Mutating a nanobody against a PRC-barrel domain-containing protein

The starting design was a nanobody that sat with its CDR2 against strands and loops of a PRC-barrel domain-containing protein, with CDR1 and CDR3 alongside. All structures and binding outcomes here came from computer prediction, not measurement.

Target sequence: MKRSVKSLIGFTIGATDGEIGTVKEFYFDDKTWTIRYLIVDTGNWLSGRKVLISPEAVITPNWELETFFVNLTMDQVKNSPTTDTEKPVSRQHEIELYKHYTWGSYWGGMGLSGMASSFPISMGEEIEKENEVPVNDTSEYDSNLRSTANVKGYNIKASDGEIGDVVDFIFDDSNWNLVFMVVDTGSWFPGKKVLISPKWVKDINWYTSTVMVNCTVDHVKNSPEYQPDEQISESYEANLQNYYGKAIYTKEES

Starting nanobody: QVQLQESGGGLVQAGGSLRLSCAASRSLDDIVLDNWYRQPPGMQRELVATILKLGFILYADSVKGRFTISRDRARNTVYLQMNSLKPEDTGVYYCNAVEGEFAYYSRIEYWGQGTQVTVSS

Here is the predicted structure of the unmutated complex.
């Protein structure tokens, strides 16, 4: 099911033996547009410490209780590597985190679940060395992680002008992929919001906070309106895909 | 494969109590959380209570303080003790169990067939 990322802020995180905090924001991988972490504020329990929880730890989202149940213990979370969420997350820090929780890495095309590791699960030191080596994909250990909270407010520029700003994201709860950006066109059509697929993005400048889309201003403004309080239907998605043209999807995959 | 069977439903007067049971066909050790749901007449199924593997429990606000979820691992059974029952508690009650360590790849859910609870005023 497609869901608003904004709507999940404040959800409770329930470990197997107790509550560990509430969802503050999300980190996603800017190469695959996949949510990689829930950023959890531990509140009074750990004096407001922020912790990173992989969606892989989520057993089942409970939408009625506004709670993510995770297959972790409070002790595992308490003893996890400390994360400074005011700084970019390094690949080295991710390696330590994945070692602590025994998660399968998402980088390098390898993971613990299944048998995707190029260094099979065997002795612990081999796993540690492999996890350390793959983080050198950049000299600064850049993990390509971006905060959804920081990308909010990015300006959308079409080929012929500016459209509006990113105000939310839509993700698929089956695979945690970001499938749309929600764009407020308020300066042109007050109250109208539209959805833009990451696949339609030509370029993103992370330093100027700008998203370039392969469309015109009129194209974006006249797209089917998004209703934030409504579930995204299959018919709405099909209409949106038809509106932006068949060529986009046939070039991507058929 | 886990099969779940609810029992203990029935007709009860307002203010009364019932104890629902959800018997599992095999050990609950692989189950990471258990739920009770209910479906009121003509309404959508709604969550009532959740118990996690190591004892974390949540209740819906509408039943908090009146209902108690519990687990007996020796009998492979999850219970819902329902006290101070109200007519609005009427519905079909379902148990649900979630197996697996990672929600993203291999979560398996099991559902019971349901048991009717009717609370008369």
């Amino acid at each position: 099911m497609k869901r608003s990322v904004k709507s999940l802020i404040g959800f409770t995180i329930g470990a197997t033996d107790g509550e560990i905090g509430t969802v503050k924001e999300f980190y996603f991988d800017d190469k695959t547009w996949t949510i990689r972490y829930l950023i959890v504020d531990t509140g009074n329990w750990l004096s407001g410490r922020k912790v990173l929880i992989s969606p892989e730890a989520v057993i089942t989202p409970n939408w009625e209780l506004e709670t993510f149940f995770v297959n972790l213990t409070m002790d595992q979370v308490k003893n996890s590597p400390t994360t400074d969420t005011e700084k970019p997350v390094s690949r080295q820090h991710e390696i330590e985190l994945y070692k602590h929780y025994t998660w399968g890495s998402y980088w390098g095309g390898m993971g613990l679940s299944g048998m995707a590791s190029s260094f099979p699960i065997s002795m612990g030191e081999e796993i540690e060395k492999e996890n350390e080596v793959p983080v050198n994909d950049t000299s600064e250990y850049d993990s390509n992680l971006r905060s959804t909270a920081n990308v909010k407010g990015y300006n959308i520029k079409a080929s012929d002008g500016e459209i509006g700003d990113v105000v939310d994201f839509i993700f698929d709860d089956s695979n945690w992929n970001l499938v749309f950006m929600v764009v407020d066109t308020g300066s042109w059509f007050p109250g109208k919001k539209v959805l833009i697929s990451p696949k339609w993005v030509k370029d993103i400048n992370w330093y100027t906070s700008t998203v370039m889309v392969n469309c015109t201003v009129d194209h974006v403004k006249n797209s089917p309106e998004y209703q934030p309080d409504e579930q995204i239907s299959e018919s709405y998605e099909a209409n949106l895909q038809n509106y932006y043209g068949k060529a986009i999807y046939t070039k991507e995959e058929s | 494969q886990v099969q779940l069977q609810e029992s203990g439903g029935g007709l009860v007067q307002a203010g009364g109590s019932l104890r629902l049971s959800c018997a599992a066909s095999r050990s609950l050790d692989d189950i990471v959380l258990d739920n009770w749901y209910r479906q009121p007449p003509g309404m959508q199924r709604e969550l009532v209570a959740t118990i996690l593997k190591l004892g974390f429990i949540l209740y819906a606000d509408s039943v908090k303080g009146r209902f108690t979820i519990s687990r007996d691992r020796a009998r492979n059974t999850v219970y819902l003790q329902m006290n101070s029952l109200k007519p609005e508690d009427t519905g079909v009650y379902y148990c649900n169990a979630v197996e697996g360590e990672f929600a993203y790849y291999s979560r398996i859910e099991y559902w019971g067939q349901g048991t009717q609870v009717t609370v008369s005023s």

Residues are numbered sequentially along each chain, not by an antibody scheme. The backbones of CDR2 residues Leu54, Gly55 and Phe56 hydrogen-bonded to the target's Thr16. The nanobody's Leu33, Thr50, Leu52, Phe56 and Leu58 gathered around target Phe69, while its Val32, Leu33 and Val98 covered target Ile59. Each mutant was built on, and compared with, the best design so far, the incumbent.

The first mutant was L58K/Y104Q. Leu58 in CDR2 had rested on the target's Leu65, Thr67 and Phe69, and Tyr104 in CDR3 on its Trp176. The way I read the prediction, this was a large gain for binding, and the mutant became the incumbent. Lys58 still lay against Leu65 and Phe69, while Gln104 traded the tryptophan contact for a hydrogen bond to the target's Glu56 backbone. Lysine's long aliphatic stem could plausibly do much of leucine's job, but neither mutation can be credited alone.

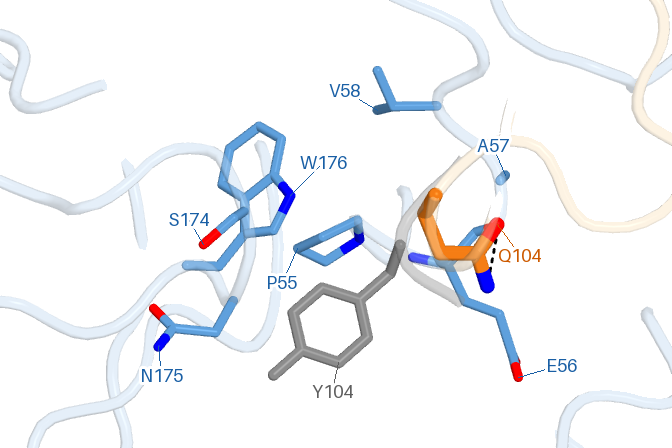
Y104Q near target Glu56 and Trp176, with the old side chain gray, the new one orange and the target's residues blue. Only one of the repeated predictions is pictured each time, with dashes for its possible hydrogen bonds; the text goes by what most predictions agree on, which may be fewer bonds.

Next came L54N/F56Y, both in CDR2. Besides their backbone bonds, Leu54 had touched target Thr16 and Asp17, and Phe56 had lain across Gly14, Asp17, Gly18, Glu19 and Phe69. Predicted binding worsened sharply. The mutant could not be placed reliably, so there were no contacts to say whether the new amide or the new hydroxyl was responsible.

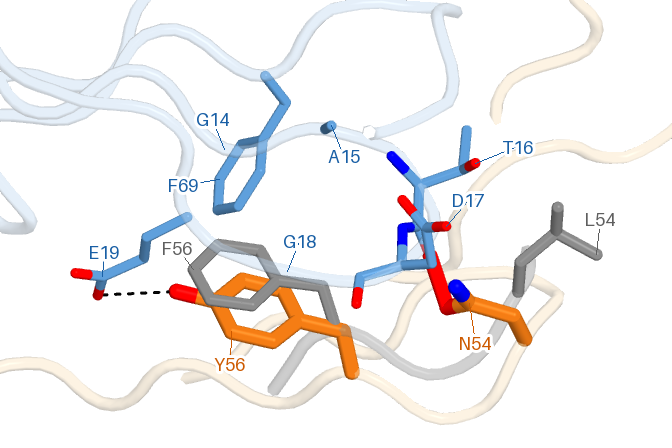
L54N/F56Y with target Gly14 through Glu19 and Phe69.

L33D/Y105F changed CDR1's Leu33, which bridged target Ile59 and Phe69, and CDR3's Tyr105, which only grazed target Glu56. Predicted affinity was far lower than the incumbent's, and no dependable complex emerged. I suspected the aspartate, since burying a carboxylate between hydrophobic side chains is costly, though it was not tested alone.

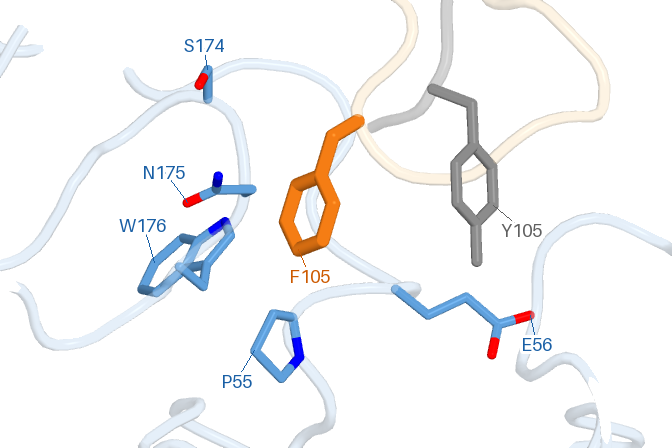
Y105F near target Pro55, Glu56 and Trp176.

L33W/F56S replaced that same leucine and the ring lying over target Gly14 and Gly18. Against the incumbent, it was predicted to lose heavily, with no trustworthy binding mode. Tryptophan may have crowded the space beside Ile59, serine may have left the glycines uncovered, or both.

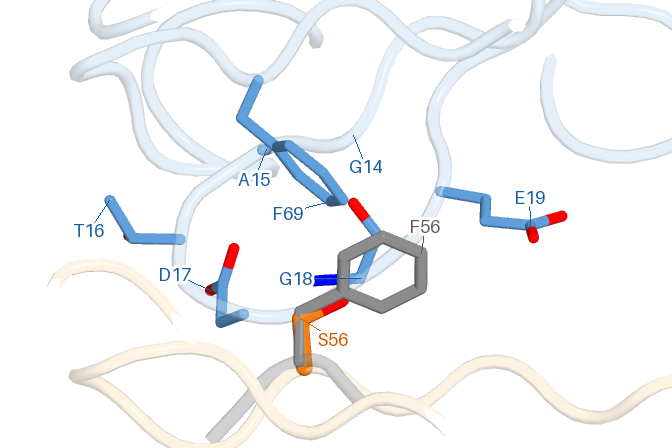
F56S beside target Gly14 through Glu19 and Phe69.

In K58H/E101I, the outgoing residues were Lys58, against target Leu65 and Phe69, and CDR3's Glu101, which in the incumbent merely brushed target Asn71. All told, the mutant was expected to bind much more weakly, and its position was uncertain. Histidine's short, rigid side chain might not follow the path open to leucine or lysine, but the branched isoleucine could also have disturbed CDR3.

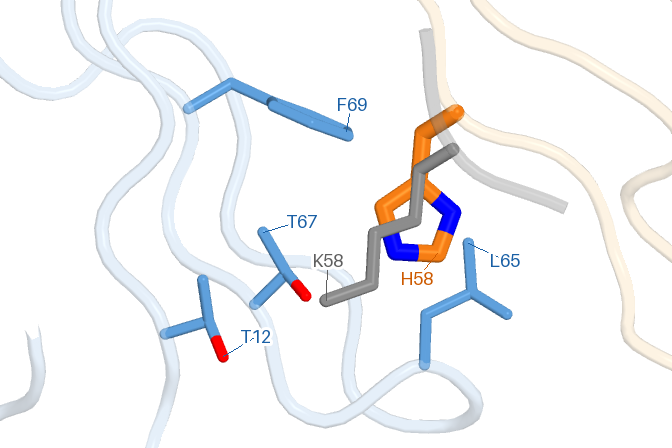
K58H among target Thr12, Leu65, Thr67 and Phe69.

F56R/R107F exchanged the ring over the target's glycines for an arginine, and put a ring in place of CDR3's Arg107, which had hydrogen-bonded to the target's Ile59 backbone and to Thr60. As I saw it, the prediction amounted to a severe loss, with no convincing arrangement of the chains. Phenylalanine cannot donate arginine's side-chain hydrogen bonds, so two separate footholds were probably compromised.

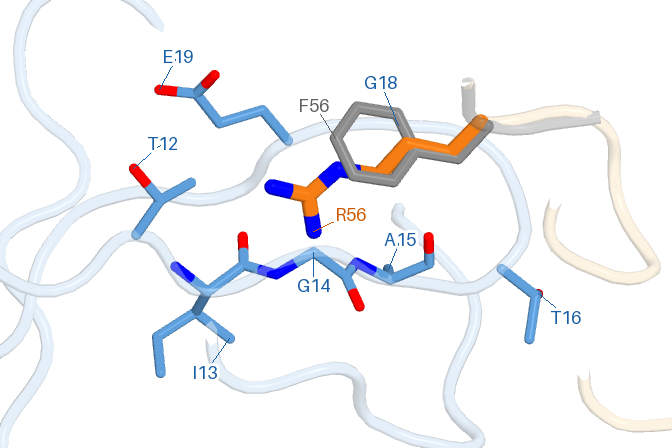
F56R laid onto the earlier design's pose, near target Thr12 through Thr16, Gly18 and Glu19.

F56W/Y59N enlarged the same CDR2 ring and replaced the nanobody's Tyr59, which had only a glancing contact with target Leu65. Computed binding fell steeply, and the placement was again unreliable. An indole may be too large for the shallow patch, although losing Tyr59 could have mattered within the nanobody itself.

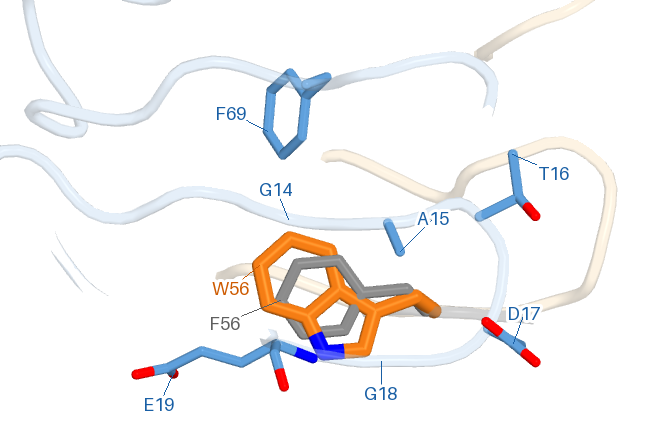
F56W with target Gly14 through Glu19 and Phe69.

L54G/F56Y removed the leucine side chain touching target Thr16 and Asp17 and added a hydroxyl to the ring over the glycines. Predicted affinity was higher, and this became the incumbent. Gly54 kept the backbone bond to Thr16, and Tyr56 reproduced the phenylalanine's contacts. This mutant differed from L54N/F56Y only at position 54, so with tyrosine present, glycine was clearly preferred to asparagine. Perhaps it let the turn settle more easily; no new contact explained the gain.

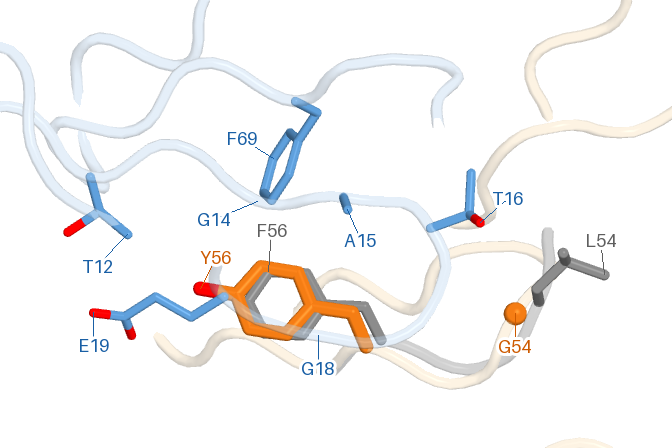
L54G/F56Y with target Gly14, Thr16, Gly18, Glu19 and Phe69.

V32L/E101L altered CDR1's Val32, which rested on target Ile59, and Glu101, whose link to target Asn71 was a backbone hydrogen bond. Against the incumbent, the prediction was a win, and both mutations were carried forward. Each leucine touched Ile59 and Asn71. The nanobody's unchanged Phe102 also gained backbone hydrogen bonds to target Val58 and Ile59 and leaned on Pro61. I inferred that fuller hydrophobic cover helped CDR3 pair with the target's strand edge.

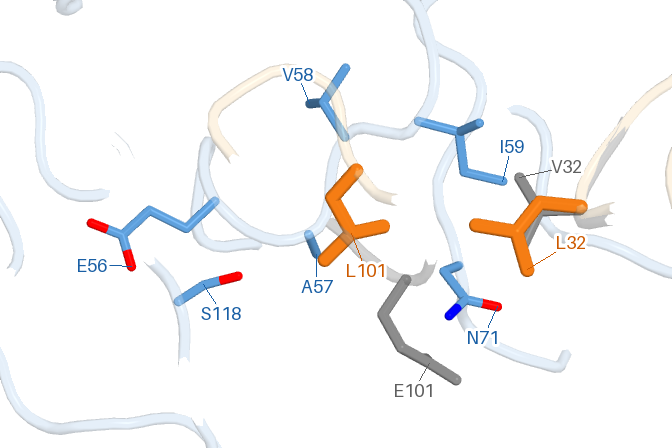
V32L/E101L, with the old binder laid onto the new pose, near target Val58, Ile59 and Asn71.

L32Y/Y105L replaced the leucine now touching target Ile59 and Asn71, along with Tyr105, which had no persistent target contact. Overall, the mutant was predicted to bind no differently, so the incumbent stayed. Tyr32 met the same residues and Leu105 stayed clear, suggesting that position 32 had room for a ring but little to gain from one.

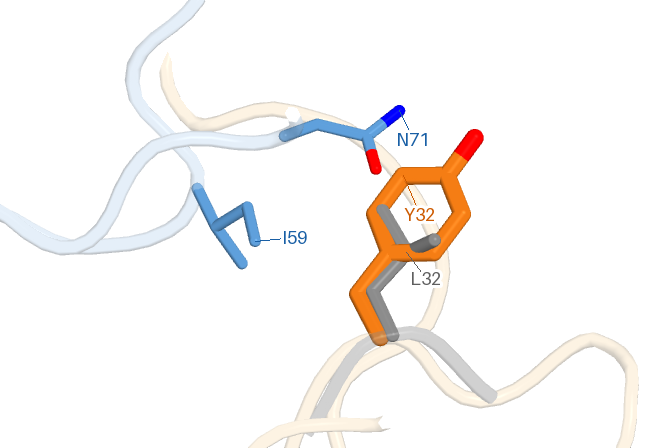
L32Y beside target Ile59 and Asn71.

L32E/L52D put acids in place of Leu32, on target Ile59 and Asn71, and CDR2's Leu52, on target Thr16 and Phe69. To my eye, the predicted result was a major loss, and no credible complex remained. Both carboxylates would probably have had to shed water against largely nonpolar surface.

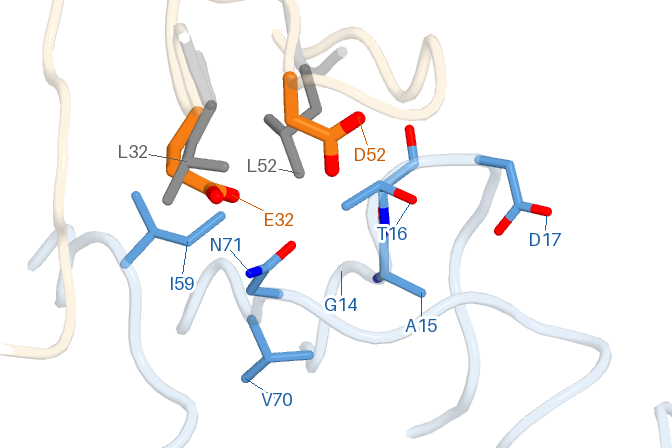
L32E/L52D laid onto the earlier design's pose, near target Thr16, Asp17, Ile59 and Asn71.

Y56R/F102S changed Tyr56, over the target's glycines, and Phe102, which paired with the backbone of target Val58 and Ile59 and touched Val58 and Pro61. Modelled binding deteriorated badly, leaving the orientation unresolved. Serine could in principle keep the backbone bonds, so the missing ring surface at either site seemed the likelier cause.

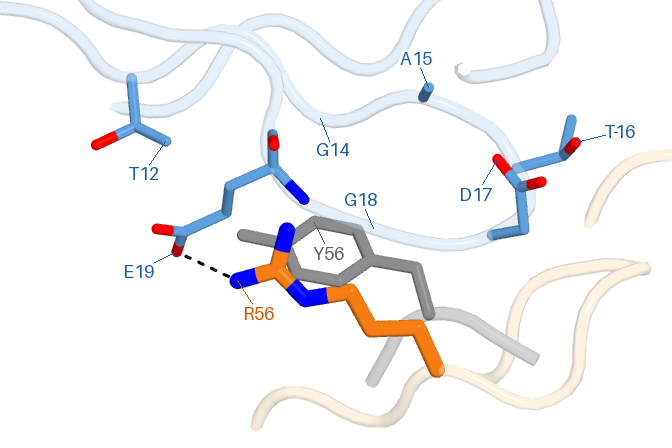
Y56R near target Thr12 and Gly14 through Glu19.

G54E/Q104P replaced Gly54, bonded through its backbone to target Thr16, and Gln104, which by then only skimmed target Ala116 and Ser118. Expected affinity was lower than the incumbent's. Glu54 kept the bond and touched Thr16 and Asp17. Pro104 met target Glu56 and Leu112, and the nanobody's Tyr105 reached Pro55, Glu56 and Trp176. However, its Lys53 lost contact with Thr16, and Leu101 left Ile59 and Asn71. Repulsion from Asp17, or a proline-induced shift of CDR3, may have outweighed the new contacts.

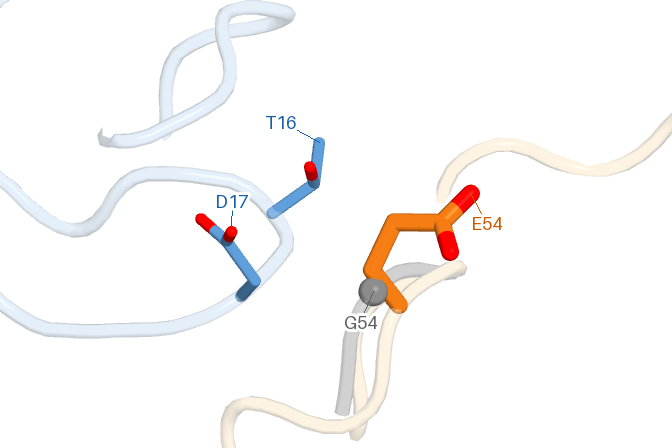
G54E beside target Thr16 and Asp17.

Y59T/Y105K changed the nanobody's Tyr59, at the fringe of target Leu65, and Tyr105, which made no lasting contact. Against the incumbent, the predicted result was a tie, and neither mutation was kept. Thr59 remained marginal and Lys105 found no steady partner, as one might expect at the rim of an interface.

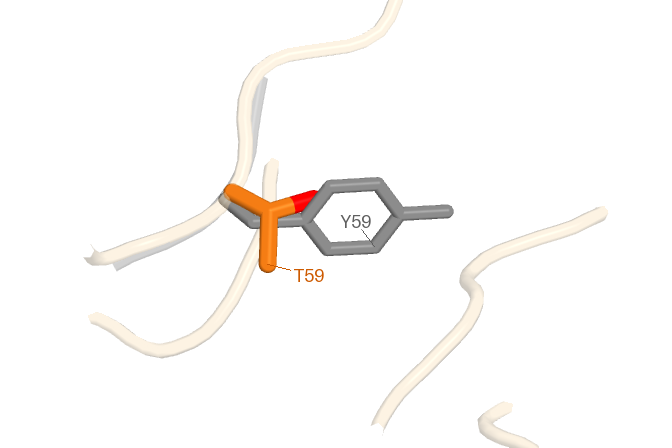
Y59T, with no target residue close enough to be drawn.

G100S/R107N altered CDR3's Gly100, in faint contact with target Ile59, and Arg107, bonded to the Ile59 backbone and Thr60. On balance, the mutant was predicted to bind more weakly. Asn107 kept the Ile59 bond but lost Thr60, and Ser100 made no stable contact. Leu101 came away from Ile59 and Asn71, and Phe102 lost its bond to Val58. Shorter reach at 107 or reduced flexibility at 100 could each have loosened the loop.

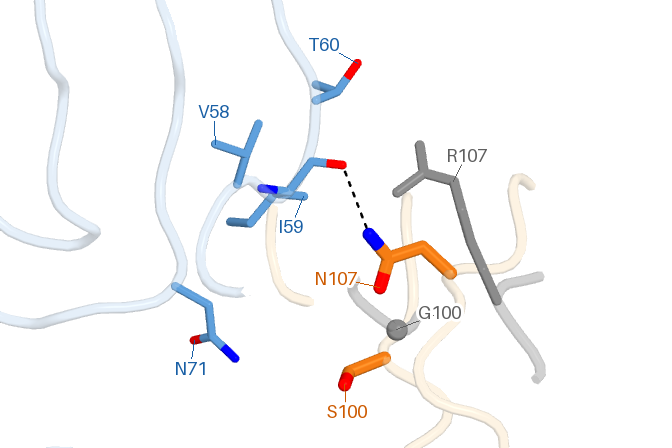
G100S/R107N with target Val58, Ile59, Thr60 and Asn71.

The best design overall was therefore the incumbent carrying V32L/L54G/F56Y/L58K/E101L/Y104Q. It was predicted to bind far better than the start, with a confidently modelled interface in which Lys58 also hydrogen-bonded to target Thr67.

Final nanobody: QVQLQESGGGLVQAGGSLRLSCAASRSLDDILLDNWYRQPPGMQRELVATILKGGYIKYADSVKGRFTISRDRARNTVYLQMNSLKPEDTGVYYCNAVEGLFAQYSRIEYWGQGTQVTVSS

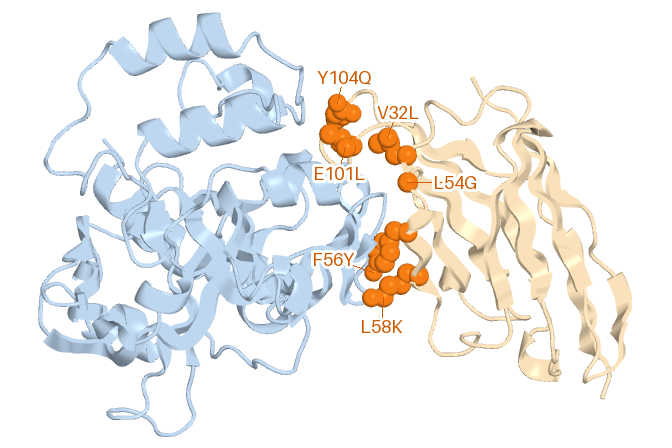
The whole final complex, with the target pale blue, the binder pale orange and side chains that differ from the start as orange spheres.

What the predictions favored was hydrophobic cover over the target's Ile59 and Phe69, flanked by backbone hydrogen bonds. On the CDR2 side, that meant binder residues 54 to 56 bonding to target Thr16, with glycine at 54, tyrosine or phenylalanine at 56 over the target's glycines, and a long lysine at 58 beside Leu65. Leucines at binder positions 33 and 52 covered Phe69, while leucine or tyrosine at 32 and leucine at 101 covered Ile59. Binder Phe102 and Arg107 held the target's Val58 to Pro61 stretch, and positions 59 and 105 tolerated some change.

The predictions argued against acids at binder positions 32, 33, 52 and 54, asparagine at 54, histidine at 58, tryptophan at 33, serine, arginine or tryptophan at 56, and CDR3 changes that removed Phe102 or Arg107 or displaced Leu101. Because mutations came in pairs, most of these warnings remained inferences about the individual residue.